The target is base plate wedge protein 53 from Microbulbifer: MDEDFAPRESDLSQTYREGDVTVQIDIYEDGEGGWLLEIVDENNNSTVWEDSFDTEQEALDEALDALREEGIAAFVGPVQEADEHW

The starting binder is a nanobody: EVQLLESGGGEVQPGGSLRLSCAASGFKISRSVMSWYRQAPGKQREWVSTIRPRGITDYAESVKGRFTISRDNAKNTLYLQMSSLRAEDTAVYYCAKQPSYSPSGGPPDNLYWGQGTLVTVKP

This is the structural model for those sequences.
């Protein structure tokens, strides 16, 4: 694996929990001095911010603001497995 | 304005292959979560595959090993390569842009769908 091509993950990347629901706040370098943000749920559904942040702290602050403002359910996608109940 | 235009659907024999395309405009697919969904007659729309900005892909269990999602960022075009097609793959296939946010804040975009392209697998 060539690490020169992999985006560097921020140490600010973290798990966010609300009740029984968990998402990952994933912050990584854009390769141009900025930072990209994704929120990823337990089923690998991802919500993204299309443009970079200037700093990793700004990316984290926005993630937390969005989670607080919208609620964690806004970042959880549909279940991708077969219907348990038909 | 976000626009998604699917193409490449048609009739094919079991075991055959098709490549679906989705030409995107109004946003960069390289910075978006892009998905394929499908809807067979009388069934709910179901997720098929997703590609994330970092190039990470995921697939519904029913299509793993047979379908491959990919993209051409320079052409702003999403693809679904379908192989080993079966009758149960018959459906209208939709390209989708998942909701996204702006760093400047504000509400997220909506989920956007294309008009769909019909894939029919016939004996």
């Amino acid at each position: 694996m060539d690490e020169d091509f992999a985006p560097r993950e921020s140490d600010l990347s973290q798990t966010y929990r609300e009740g029984d629901v968990t998402v990952q706040i994933d912050i990584y370098e854009d390769g141009e001095g900025g930072w990209l943000l994704e929120i990823v749920d337990e089923n690998n559904n991802s919500t993204v911010w299309e443009d970079s942040f200037d700093t990793e702290q700004e990316a984290l602050d926005e993630a937390l603001d969005a989670l607080r403002e919208e609620g964690i359910a806004a970042f959880v996608g549909p279940v991708q497995e077969a219907d348990e109940h038909w | 304005e976000v626009q998604l235009l699917e193409s490449g659907g048609g009739e094919v024999q079991p075991g055959g292959s098709l490549r679906l395309s989705c030409a995107a405009s109004g946003f960069k697919i390289s910075r978006s979560v892009m998905s394929w969904y499908r809807q067979a007659p009388g069934k709910q729309r179901e997720w098929v595959s997703t590609i994330r900005p970092r190039g990470i892909t995921d697939y519904a269990e029913s299509v793993k090993g047979r379908f491959t999602i990919s993209r051409d960022n320079a052409k702003n075009t999403l693809y679904l390569q379908m192989s080993s097609l079966r009758a149960e793959d018959t459906a209208v296939y939709y390209c989708a842009k998942q909701p996204s946010y702006s760093p400047s804040g504000g509400p997220p975009d909506n989920l956007y769908w294309g008009q769909g392209t019909l894939v029919t697998v016939k004996p």

The site is an acidic face of the target, with strands carrying D26, E38 and S46 to W49, a loop carrying E50, and helical residues E70 and F75 alongside. The nanobody's CDR1 loop lies by E50, CDR2 faces D26 and E38, and CDR3 runs along the V48 strand. Numbering is sequential along each chain and follows no antibody scheme. All structures and binding changes here are computed predictions, not experimental observations.

What does S102N do in the binder's CDR3? It is predicted to be tolerated, with no real change in rank, so the starting design stays. Neither side chain holds a steady contact with the target. The pose shifts: binder S100 loses its hydrogen bond to target E50, while binder D58 and P107 pick up target N44 and A74, respectively.

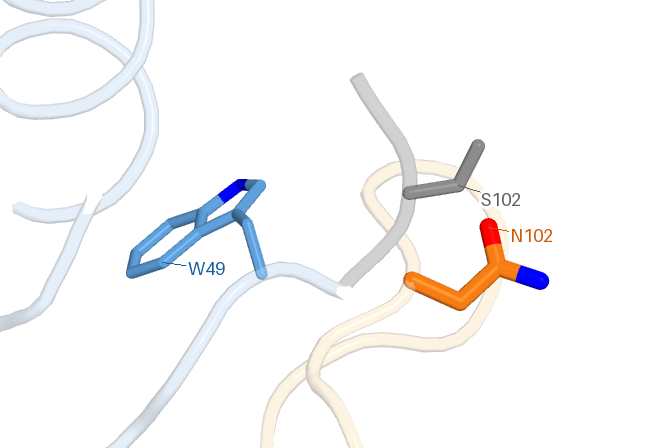
S102N is shown with target W49, the old side chain in gray, the new in orange and the target in blue. Only one of the repeated predictions is pictured each time, with dashes for its possible hydrogen bonds; the description keeps to bonds found in a majority of the models.

How do F27R and S32N in CDR1 fare together with P99L in CDR3? The mutant ranks lower. Originally S32 hydrogen-bonds to target E50, while F27 and P99 only graze the target. The mutant cannot be placed reliably, and no single edit can be blamed.

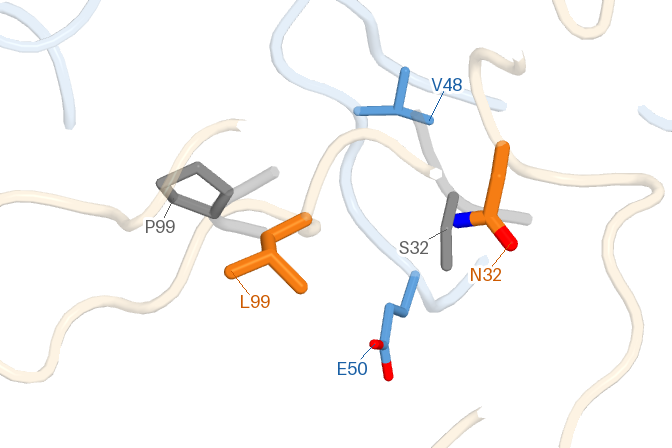
P99L and S32N are shown with target V48 and E50.

What about R52G in CDR2? This is a predicted loss. The arginine forms salt bridges with target D26 and E38 and rests against S46. Glycine leaves the pose uncertain, plausibly because it has no side chain to reach this polar patch.

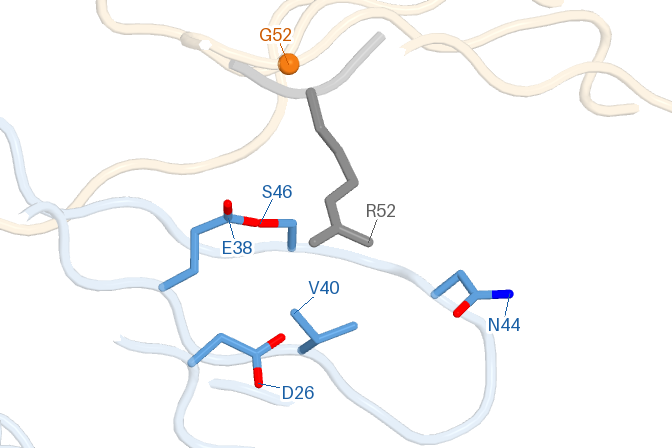
R52G is shown with target D26, E38, V40, N44 and S46.

What happens when S32A in CDR1 joins S100A and G105K in CDR3? The mutant ranks higher and becomes the best design so far. Both serines give up hydrogen bonds to target E50; in the shifted pose A100 still lies against E50 and A32 brushes it. Position 105 has no steady contact before or after. Those hydrogen bonds seem dispensable, but the credit cannot be divided among the edits.

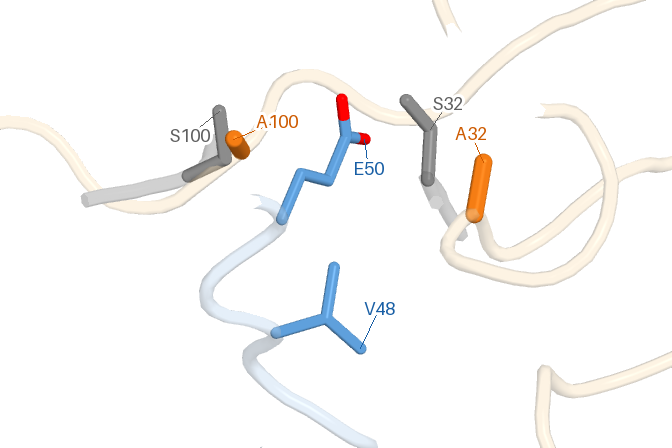
S100A and S32A are shown with target V48 and E50.

What comes of removing a CDR3 hydroxyl with Y101F? The edit is predicted to be advantageous and is carried forward. The hydrogen bond to target E70 disappears, but the ring still sits against T47, W49, A66, E70 and F75, and the backbone still bonds to V48. This largely nonpolar pocket may suit a ring with no hydroxyl to pull out of water.

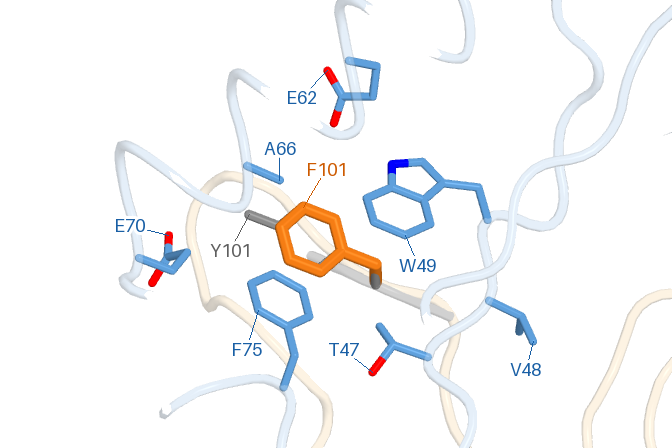
Y101F is shown among target residues including T47, W49, A66, E70 and F75.

How does G106R fare further along CDR3? It ranks lower than the best design so far. Glycine lightly touches target E70, whereas arginine finds no steady partner. The pose moves and binder P107 leaves target A74 and F75, perhaps because the loop relies on glycine's flexibility.

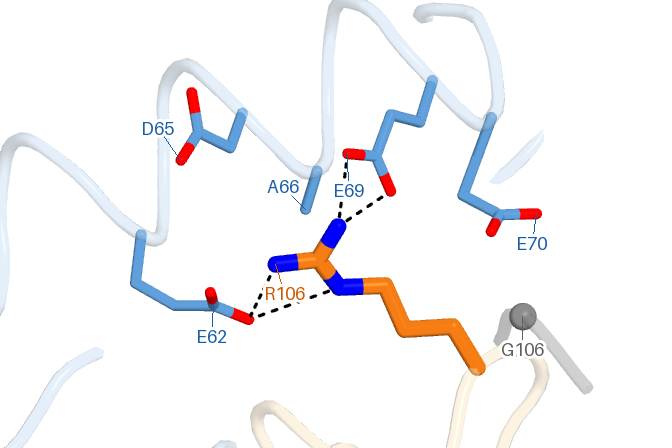
G106R is shown with target E62, D65, A66, E69 and E70.

What if F101M exchanges the CDR3 ring for a flexible chain? The prediction is a loss. Methionine keeps the backbone bond to target V48 and the contacts with T47 and W49, but loses A66, E70 and F75. A broad ring appears better at spanning the pocket from its strand side to its helical side.

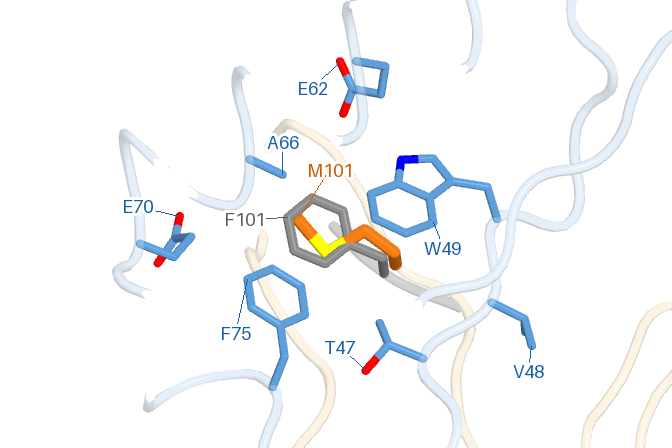
F101M is shown among target residues including T47, W49, A66, E70 and F75.

Where does P103N in CDR3 rank? It comes out about level and is not kept. Proline only skims target E62 and E70, and asparagine makes no lasting contact. Although the pose shifts and binder V33 leaves target V48, this proline seems to matter little.

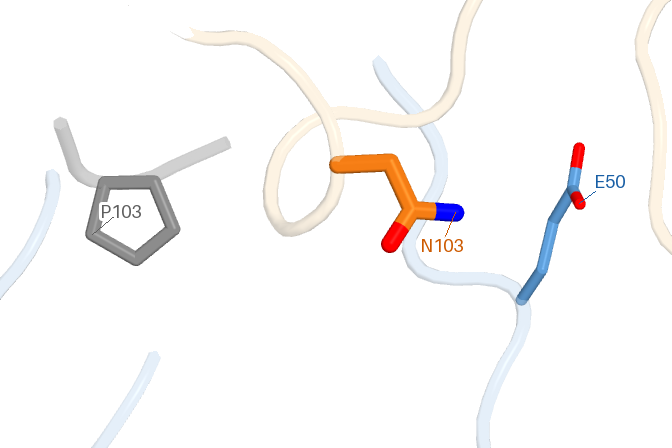
P103N is shown with target E50, the old binder laid onto the new pose.

What does reversing a CDR1 charge with R31D do? It is predicted to be severely damaging. Arginine forms a salt bridge with target D30, lies against L36 and E50, and hydrogen-bonds to S52 and the E50 backbone. Aspartate yields no dependable pose; it is probably too short and repelled by the surrounding acids.

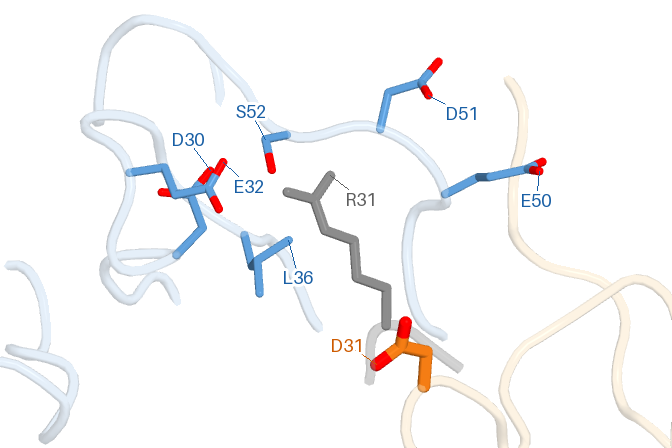
R31D is shown with target D30, E32, L36, E50, D51 and S52.

And L111I, near the end of CDR3? This mutant ranks far lower. Neither residue steadily touches the target, yet the pose shifts. Binder R31 loses its hold on target E50 and binder P53 leaves target V48, although binder F101 gains a backbone bond to E50. Branching nearer the backbone may reshape the loop, but direct contacts offer no explanation.

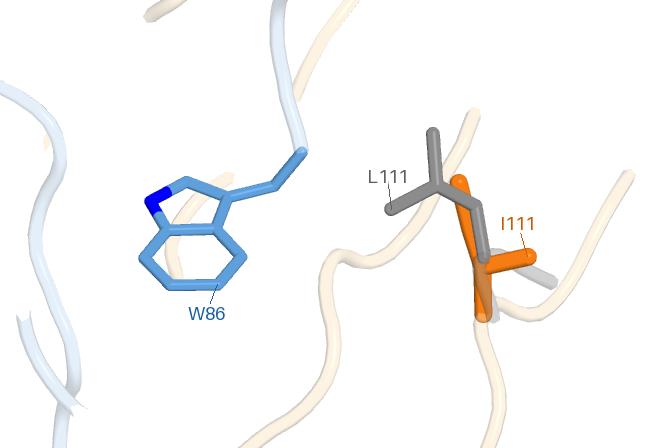
L111I is shown with target W86.

How does A100T in CDR3 turn out? It brings a large predicted loss. Threonine touches target W49 as well as E50, and in the altered pose binder K28 forms a salt bridge with target E32. However, binder R31 and V33 come away from target E50 and V48, respectively, which suggests that the extra bulk displaces more useful contacts.

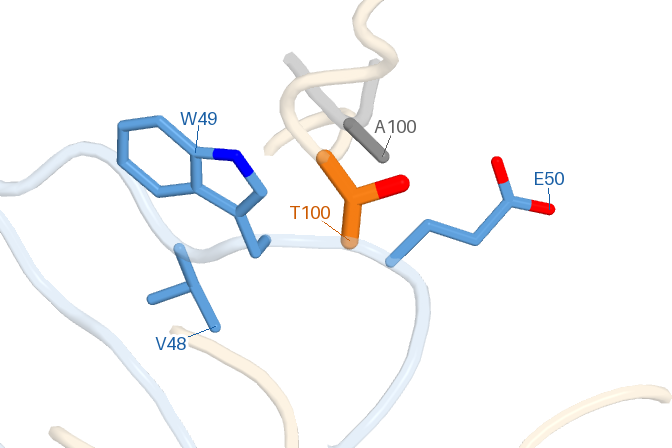
A100T is shown with target V48, W49 and E50.

What if R31L puts a nonpolar side chain in CDR1? The mutant ranks far lower. No trustworthy pose emerges, so its contacts are unknown. Leucine cannot reproduce arginine's salt bridge to target D30 or its side-chain hydrogen bonding, which probably contributes.

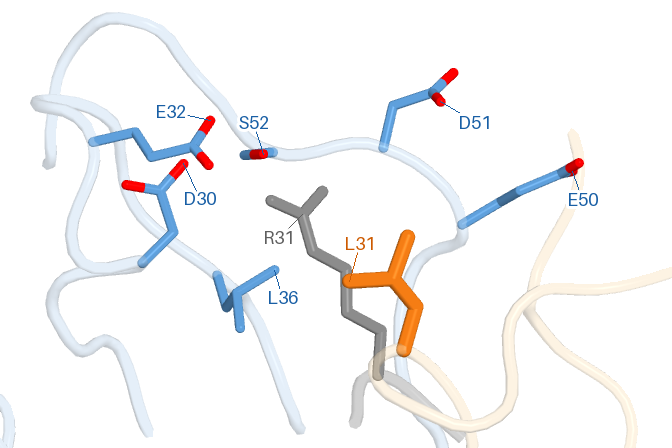
R31L is shown with target D30, E32, L36, E50, D51 and S52.

What follows from R52K in CDR2? It is a predicted gain and joins the best design so far. Arginine pairs with target E38 and touches V40 and S46; lysine stays against S46 and hydrogen-bonds to it and to the N44 backbone. Binder R54 now pairs with target E38 and rests on D26, so the two positive side chains may share this patch more effectively.

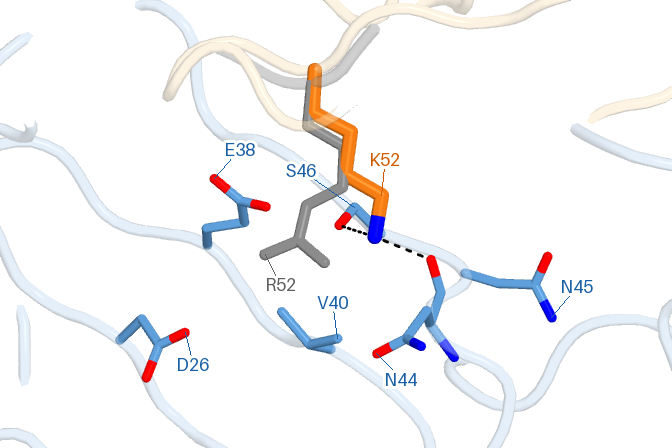
R52K is shown with target D26, E38, V40, N44, N45 and S46.

How does R31G fare in this design? The predicted loss is large. Arginine's salt bridge and hydrogen bonds give way to faint contact with target L36, V48, W49 and E50. The effect also reaches CDR2, where binder R54 loses its packing against target D26 and its salt bridge to E38.

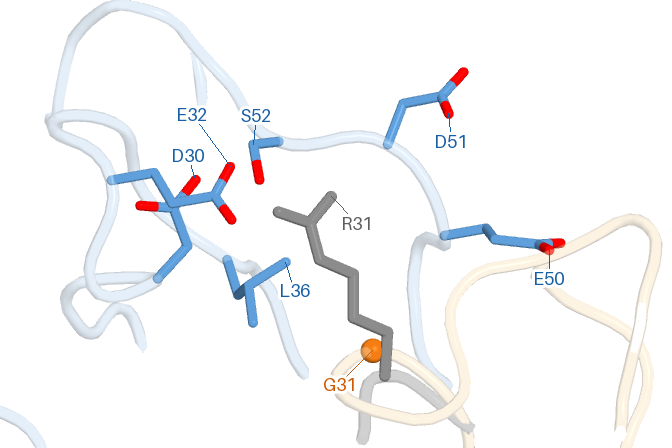
R31G is shown with target D30, E32, L36, E50, D51 and S52.

What about an aromatic ring there, with R31F? It ranks lower. Phenylalanine lies against target D30, L36 and E50, and binder P53 gains target Y28, but arginine's polar bonds are gone and binder R54 suffers the same losses as with glycine. Packing alone seems an incomplete substitute.

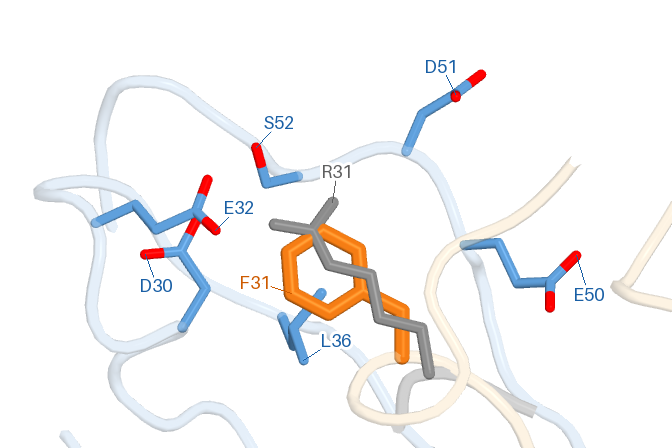
R31F is shown with target D30, E32, L36, E50, D51 and S52.

And a small polar residue, with R31S? The edit is predicted to be damaging. Serine merely brushes target L36, V48 and E50, and binder R54 again gives up those contacts with target D26 and E38. Serine apparently lacks the reach and charge to stand in for arginine.

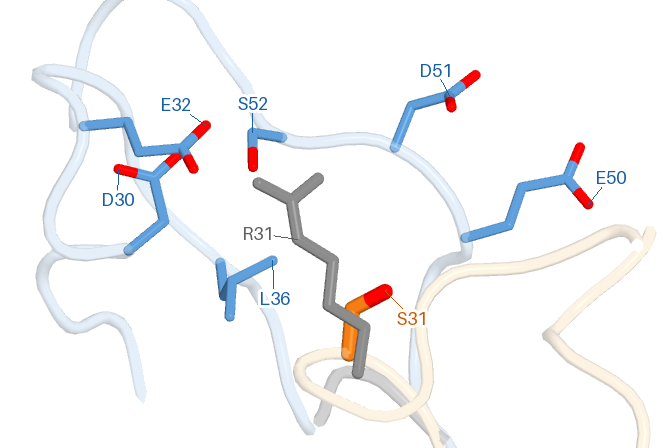
R31S is shown with target D30, E32, L36, E50, D51 and S52.

What does P108I do in CDR3? The mutant ranks lower. Proline rests against target W86, while isoleucine holds no steady contact. Proline rings often stack well on tryptophan, and this one may also help set the loop's shape.

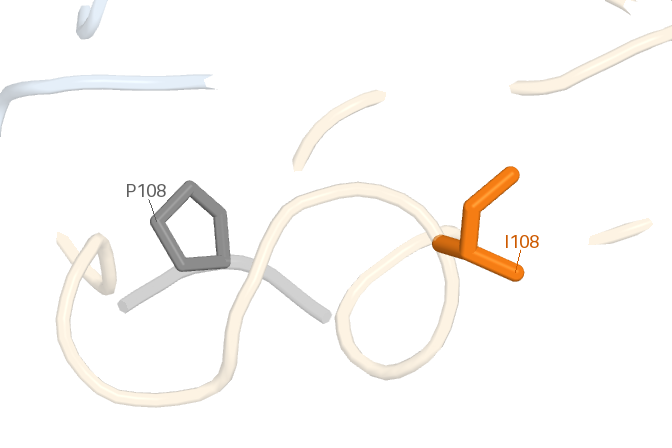
P108I is shown with the old binder laid onto the new pose and no target residue near enough to draw.

How do K52G, F101Y and P107L fare together? They give a predicted loss. Glycine drops lysine's bonds to target N44 and S46, and tyrosine bonds to E70 but leaves F75. In the shifted pose, binder L107 gains target E70, A74 and F75, and binder W47 and A100 gain target Q80 and V48. Earlier mutants cast suspicion on the glycine and tyrosine, but the effect of P107L alone is unknown.

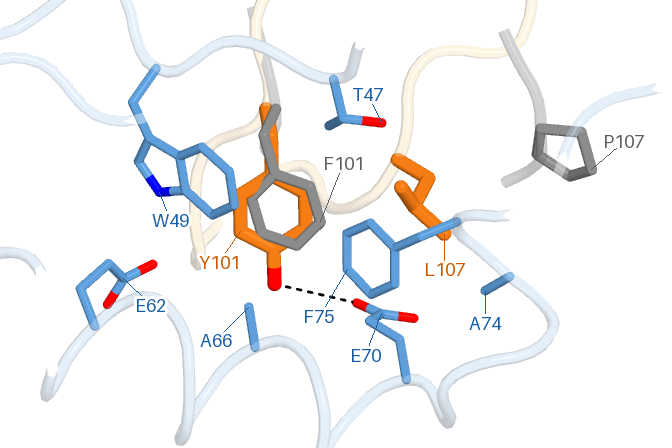
F101Y and P107L are shown with target residues including W49, E70, A74 and F75.

What results from combining K52R, A100S and F101Y? This mutant ranks far lower. Arginine only grazes the target around E38 and S46, serine stays against E50, and tyrosine bonds to E70. As the pose shifts, binder R31 loses its packing against target E50, and binder R54 loses its packing against target D26 and its E38 salt bridge. The outcome fits the earlier gains at these positions without isolating any one edit.

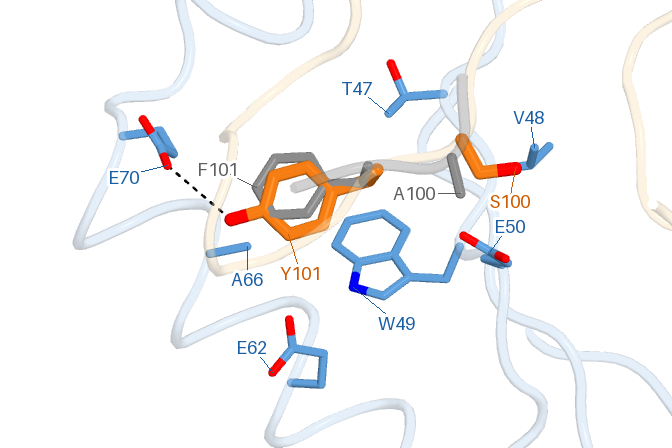
F101Y and A100S are shown with target residues including V48, W49, E50 and E70.

The best design overall carries S32A, R52K, A100 from S100A, Y101F and G105K, ranks far higher than the start, and has a confidently predicted interface: EVQLLESGGGEVQPGGSLRLSCAASGFKISRAVMSWYRQAPGKQREWVSTIKPRGITDYAESVKGRFTISRDNAKNTLYLQMSSLRAEDTAVYYCAKQPAFSPSKGPPDNLYWGQGTLVTVKP

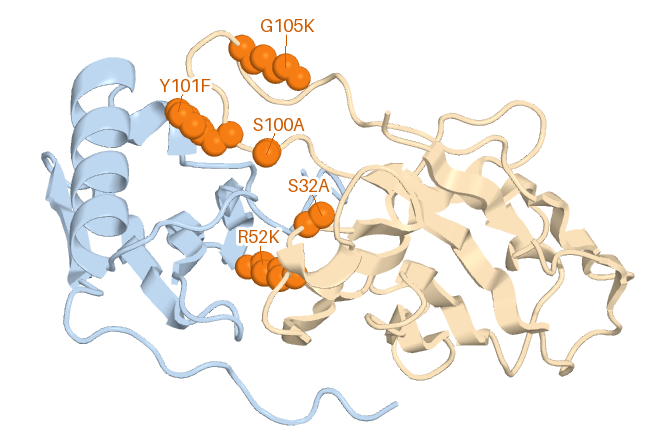
The whole final complex shows the target in pale blue, the binder in pale orange and the side chains that differ from the start as orange spheres.

Against this target, the predictions favor long, positive side chains facing the acidic and polar patches. Binder position 31 prefers arginine, which ties together target D30, E50 and S52 and outranks every replacement tried. At binder position 52, lysine engages target N44 and S46 while binder R54 pairs with target D26 and E38. Binder K97 pairs with target E50, though neither it nor R54 is tested by an edit.

They also favor close nonpolar packing: phenylalanine at binder position 101, in the pocket by target W49 and F75 with its backbone bonded to V48, a small alanine at 100, and proline at 108 against target W86. Binder V33 and P53 cover target V48. The predictions argue against glycine at 52, threonine at 100, and disturbing binder G106 or L111, which seem to support the pose while making little contact. Extra hydrogen bonds or salt bridges do not by themselves raise predicted binding, particularly when the pose shifts and R31 loses contact with the target.